Researcher: The target is an AIG1-type G domain-containing protein from Cichlidae.

Target sequence: SEVRVVLLGNSWSKRSSVGNFILGATVFSSEDKADLCLRVKRELKGKEIDLINTPDLLSPKISPEDLTKQVEDCVRLSAPGPHVFLLVLQPADFTEDHRQRLQMVLELFGDPSFDRSLALIMPKDKSSSSTEKYLQHPQLGDIIKKCREKLLWQKNLEQEQLLAAIDTVVKKSMREEVSSEE

Starting minibinder: NEEEKKKVFMELLQYLIKLAIKYKAMGNEEIREEIMELMKELEENNYSPEEMREKFKEFMEKLKQ

Co-folded model of the target and the binder:
């Protein structure tokens, strides 16, 4: 079966690094065009991963025209819809503008409740893993609360742990979808 | 006042982008371009919150005909 994962966040370089971490190879480079939505499909441990790296959709400097075109492209590439939004968040640079735009972008992808969102917190100080500290960060705390139990930290994170967390989000969403249809 | 203008702009922008995506999927590039022009108009002009909502309402009424 196929799992479609869309990377969102406040840092293109961090999203690209996470993408490469998932894939076990350097697929996304600093020389790729940061204004393009990029899709890569790979088989990993018996699963087909369809990974979509996005441009800086949360940037307050992006024009409405460019934002529209980039979202249109990312929605098209992730059709018929992402299974998981992996929110790659760098706390030091995460602002209220990023928070508002993240909520808007998720609504445009059809997940306003963050039900399919998994947060990965990437502090500049890699030794940091304090949830209590970041719950007191007004903007980041809001996102962490909306994601509820779907939260990971960069410190000591292994590929298998990230893939397992992604799988858990997918299985929960599919279980809920089958129930509502019946 | 400036906070209210920003809030209303972001609210309308979100709705307009969703609409542009819808019309692009339907193959109606003419209406999509009109939506994009409204976004630009709202961004580039110094409209009050009330004026922005009025422009949006007028646009939506034209789409219904």

Modeller: All structures and outcomes here are computed predictions, and none has been tested experimentally.

Researcher: Is the binder variant with I17P and R32H worth pursuing?

Modeller: No, it is predicted to bind far worse. In the binder's first helix, I17 rests against target L67, T68 and L108, while proline reaches only L108. In the second helix, histidine trades R32's salt bridge to target E72 for a hydrogen bond and packing. Proline probably distorts the helix, since binder M10 also loses its contacts, but either change could be responsible.

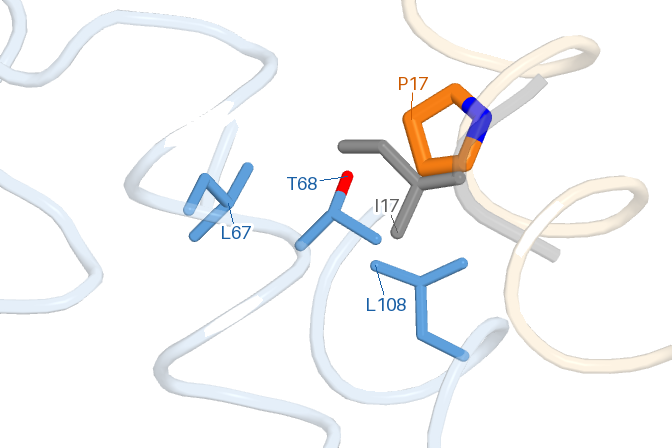
I17P beside target L67, T68 and L108, with the old side chain gray, the new one orange and target residues blue. Here and below, any dashes link polar atoms that lie close in one sampled model; the discussion ignores those that don't recur across predictions.

Researcher: Back on the starting design, summarise the consequence of R32K with E43K.

Modeller: Greatly reduced binding is predicted. Lysine keeps the positive charge at 32 but loses the bridge to target E72, perhaps for lack of arginine's reach. Binder position 43 still touches target P64, though with its charge reversed.

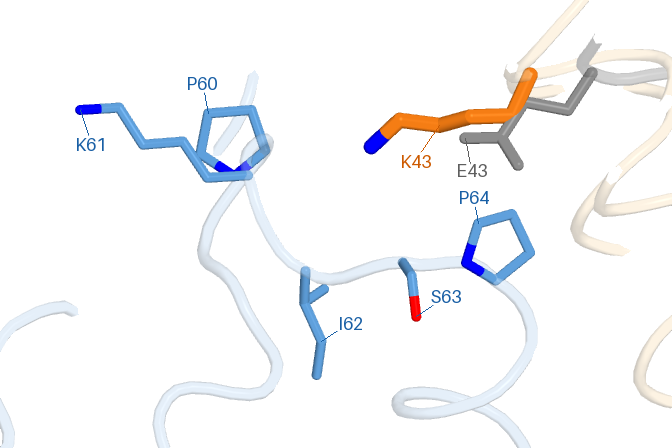
E43K near target P60, K61, I62, S63 and P64.

Researcher: Do K6F and L13M strengthen the binder's hold?

Modeller: No, predicted binding gets much weaker. In the parent, K6 pairs with target D97 and L13 sits against target P64. Phenylalanine cannot form that salt bridge, but the variant cannot be placed reliably on the target, so its contacts are unknown.

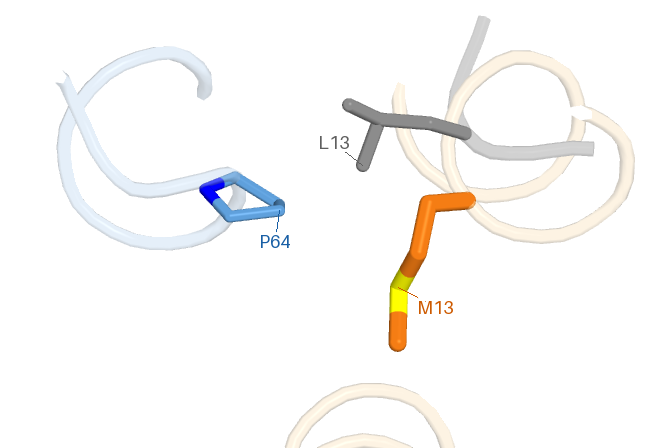
L13M beside target P64.

Researcher: How would E43I alone change the interaction?

Modeller: It is expected to weaken it greatly. Isoleucine still meets target P64, but binder M10 loses target R101, and binder K24 loses its salt bridge to target E72. Position 43 may prefer an acidic side chain, although its own contact doesn't explain why.

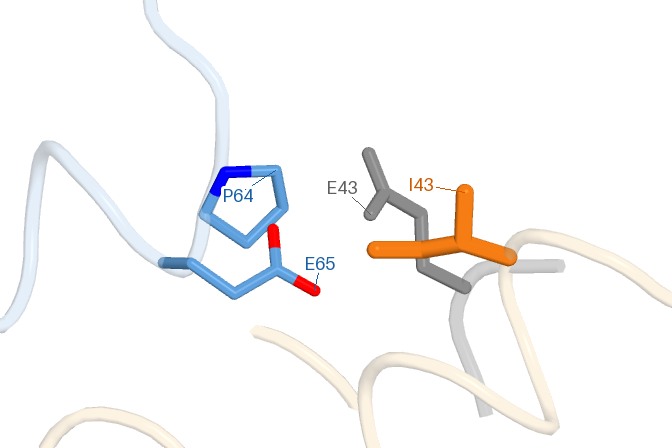
E43I beside target P64 and E65.

Researcher: Is Q14A with E43D worth pursuing?

Modeller: Yes, it is predicted to bind better, and it becomes the parent. Alanine gives up Q14's hydrogen bond to target E107 but stays against target M104. Aspartate keeps both the negative charge and the contact with target P64, and binder I21 now meets target E72. Alanine's small size and preference for helices may help, but this step doesn't separate the two changes.

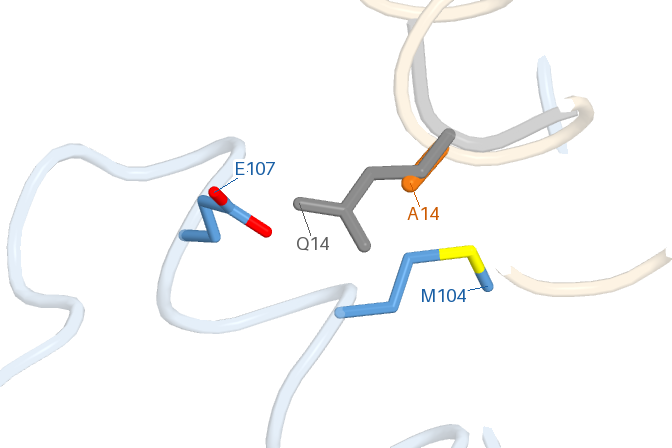
Q14A beside target M104 and E107.

Researcher: Summarise what I17A with K24L does to binding.

Modeller: Predicted binding falls sharply. Alanine retains target T68 and L108 but no longer reaches L67. Leucine at 24 still touches target E72 but cannot pair with its charge. Thinner hydrophobic packing and the missing salt bridge could both contribute.

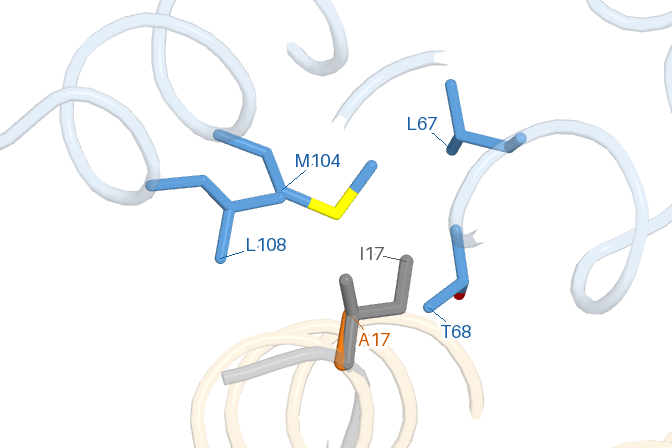
I17A among target L67, T68, M104 and L108.

Researcher: Do L13F and D43L tighten the hold on the target?

Modeller: No, modelled binding gets far weaker. The parent's L13 spans target P64 and M104, whereas phenylalanine touches only P64, suggesting the ring fits less well. Leucine at 43 stays on P64 but removes the acid, as isoleucine and lysine do.

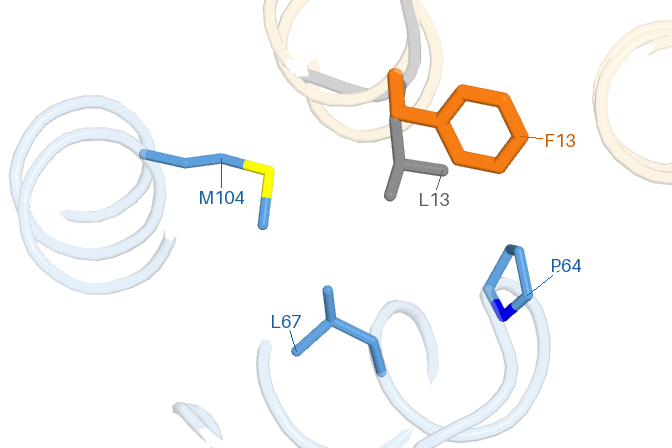
L13F beside target P64, L67 and M104.

Researcher: How would K6E with M10Q affect the interaction?

Modeller: It would weaken it greatly, according to the prediction. Glutamate at 6 has the same charge as target D97, and the salt bridge disappears. The parent's M10 lies across target Q100, R101 and M104, while the more polar glutamine keeps only M104.

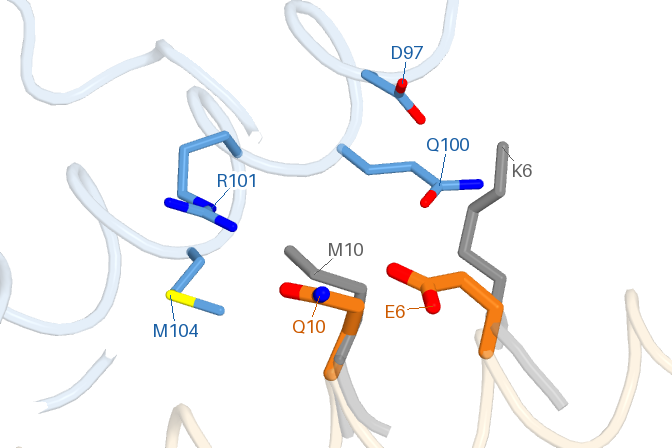
M10Q and K6E near target D97, Q100, R101 and M104.

Researcher: Is A20M with M39K worth pursuing?

Modeller: No, its predicted binding is far worse. Binder A20 only grazes target T68 and E72, and binder M39 leans on target P64. Methionine may crowd the first site, and lysine may bring unwanted charge to the second. The variant has no dependable modelled placement, so both ideas are conjecture.

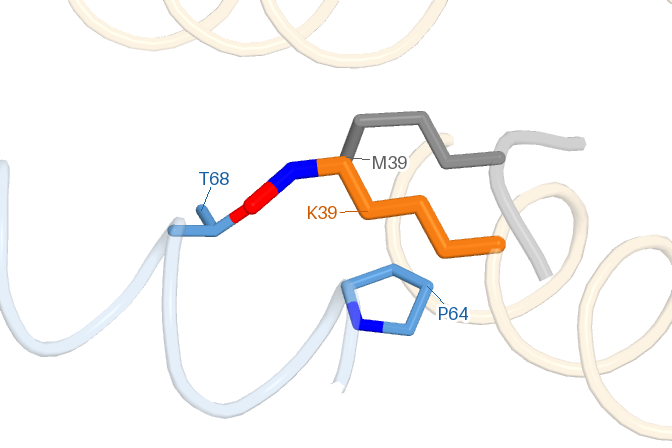
M39K beside target P64 and T68.

Researcher: Summarise the effect of F9M with A20D.

Modeller: Much reduced binding is expected. Binder F9 only brushes target P64, and methionine finds no lasting contact. Aspartate at 20 touches target T68 but puts a negative charge near target E72, a plausible source of repulsion. Binder L13 also loses its packing with target M104, as does binder K24 with E72.

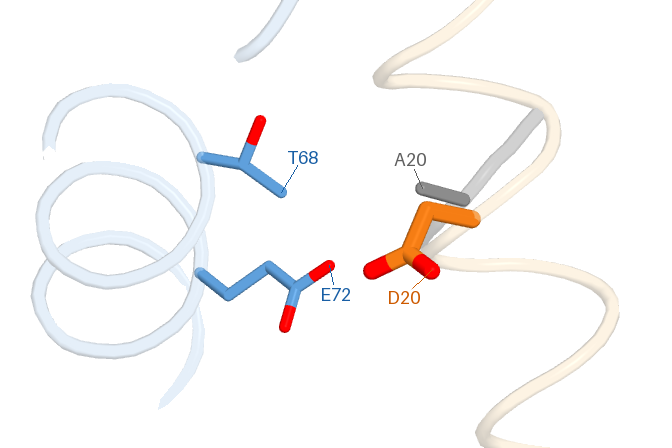
A20D beside target T68 and E72.

Researcher: Does M10L strengthen the binder's hold?

Modeller: Yes, it strengthens predicted binding, and joins Q14A and E43D in the parent. Leucine covers the same target residues as methionine, Q100, R101 and M104, while binder K24 loses its packing against target E72. The contacts don't explain the gain. Leucine is less flexible, so it may give up less freedom on binding.

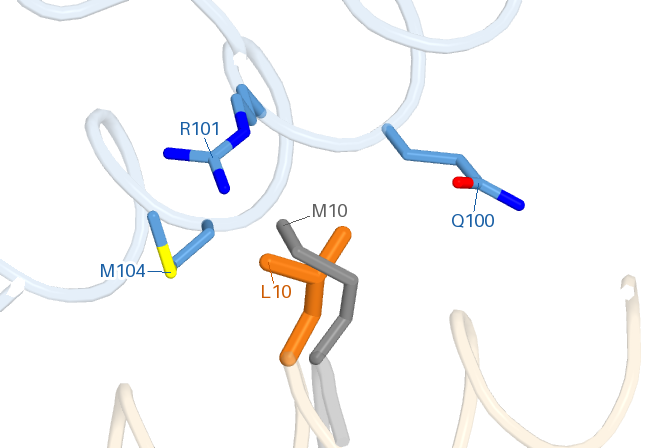
M10L beside target Q100, R101 and M104.

Researcher: How would M39Q change the interaction?

Modeller: It likely wouldn't change it: predicted binding is about the same, so the parent keeps M39. Glutamine stays against target P64 and adds a hydrogen bond to target T68, while binder I17 picks up target V71. The new bond may only repay the cost of taking polar groups out of water.

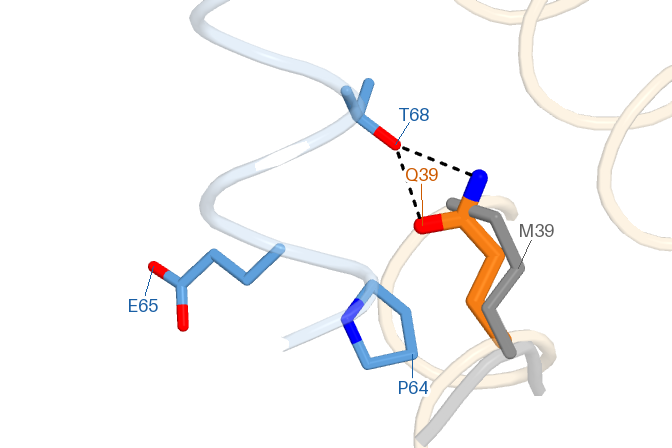
M39Q beside target P64, E65 and T68.

Researcher: Is M36F together with M39Q worth pursuing?

Modeller: Yes, it is predicted to bind better, and both changes enter the parent. Phenylalanine keeps methionine's contacts with target E65 and T68 and extends to K69, while glutamine again hydrogen-bonds to T68. Since M39Q alone is neutral, the gain points to M36F, at least alongside Q39. Its broad ring probably covers more of the nonpolar parts of those target side chains.

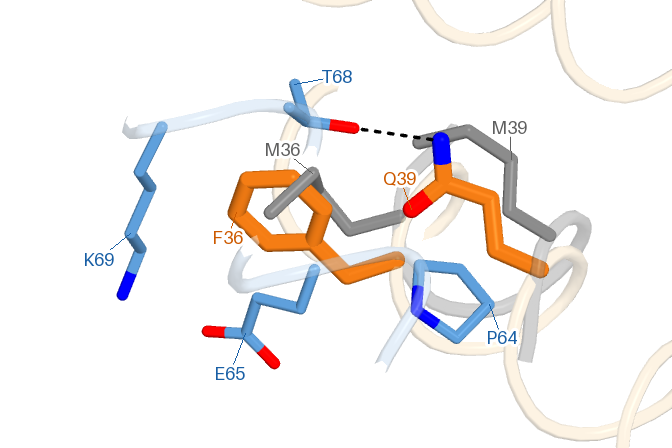
M36F and M39Q along target P64, E65, T68 and K69.

Researcher: Summarise the consequence of L10F with A14R.

Modeller: Sharply reduced binding is predicted. Phenylalanine still touches target Q100, R101 and M104. Arginine keeps target M104 and adds L108 and E107, with a salt bridge to the latter. These richer contacts don't account for the loss. Two bulkier residues a helical turn apart may crowd the interface.

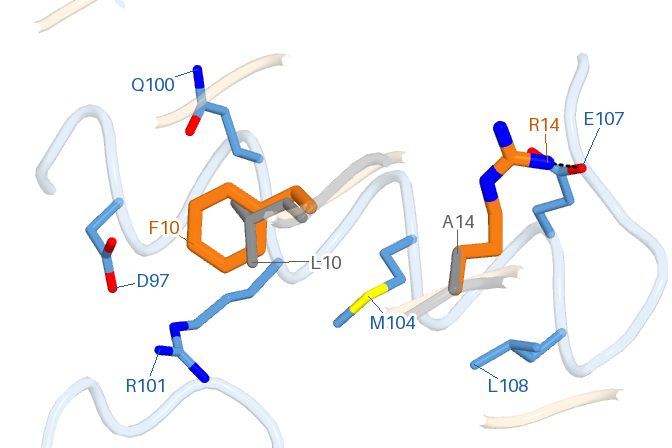
L10F and A14R facing target D97, Q100, R101, M104, E107 and L108.

Researcher: Does Q39V strengthen the hold on the target?

Modeller: No, computed binding gets far weaker. Valine keeps target P64 but loses the hydrogen bond to target T68. That is unlikely to be the whole reason, because methionine also lacks the bond and matches glutamine in the earlier parent. Valine is short and branches next to the backbone, which may suit this helix poorly.

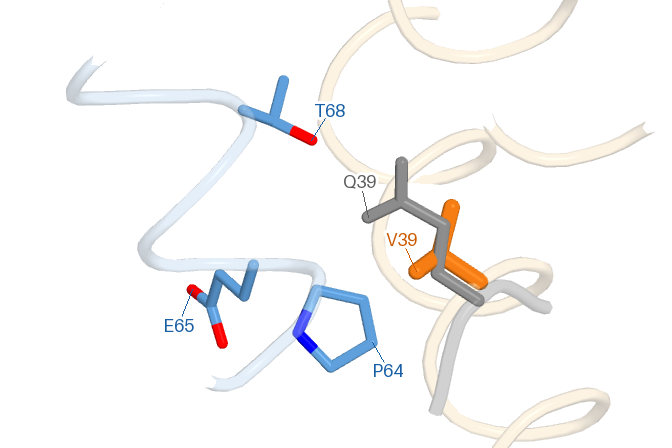
Q39V beside target P64, E65 and T68.

Researcher: Which design is best overall?

Modeller: The one carrying M10L, Q14A, M36F, M39Q and E43D. It is predicted to bind far better than the start, with a confidently modelled interface.

Its sequence: NEEEKKKVFLELLAYLIKLAIKYKAMGNEEIREEIFELQKELDENNYSPEEMREKFKEFMEKLKQ

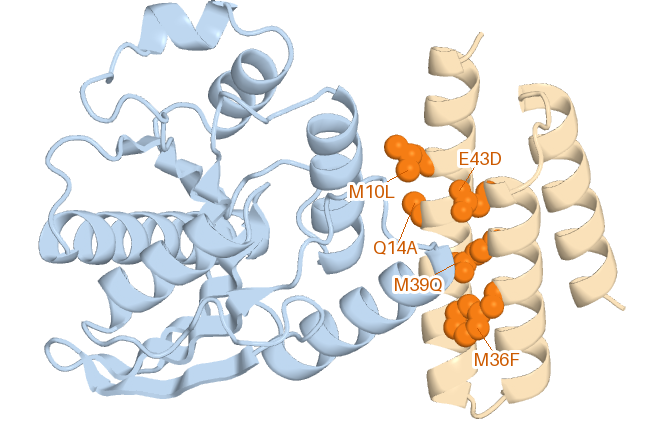
The whole final complex, with the target pale blue, the binder pale orange and side chains that differ from the start as orange spheres.

Researcher: What does this target want from a binder?

Modeller: The predictions favor an aliphatic face on the binder's first helix: L10 against target Q100, R101 and M104, L13 between P64 and M104, a small A14 on M104, and I17 against L67, T68 and L108. On the second helix, they favor aromatic F36 over target E65, T68 and K69, with a long, uncharged residue at 39 and an acid at 43, both beside target P64.

Around that core they favor positive charges facing the target's acids: binder K6 with D97, binder K18 with E107, and binder K24 and R32 with E72, which binder I21 also touches.

Single changes argue against valine at 39 and isoleucine at 43. Paired changes suggest, less firmly, avoiding proline or alanine at 17, aromatic rings at 10 and 13, arginine at 14, bulk or negative charge at 20, and the loss of the salt bridges to target D97 and E72.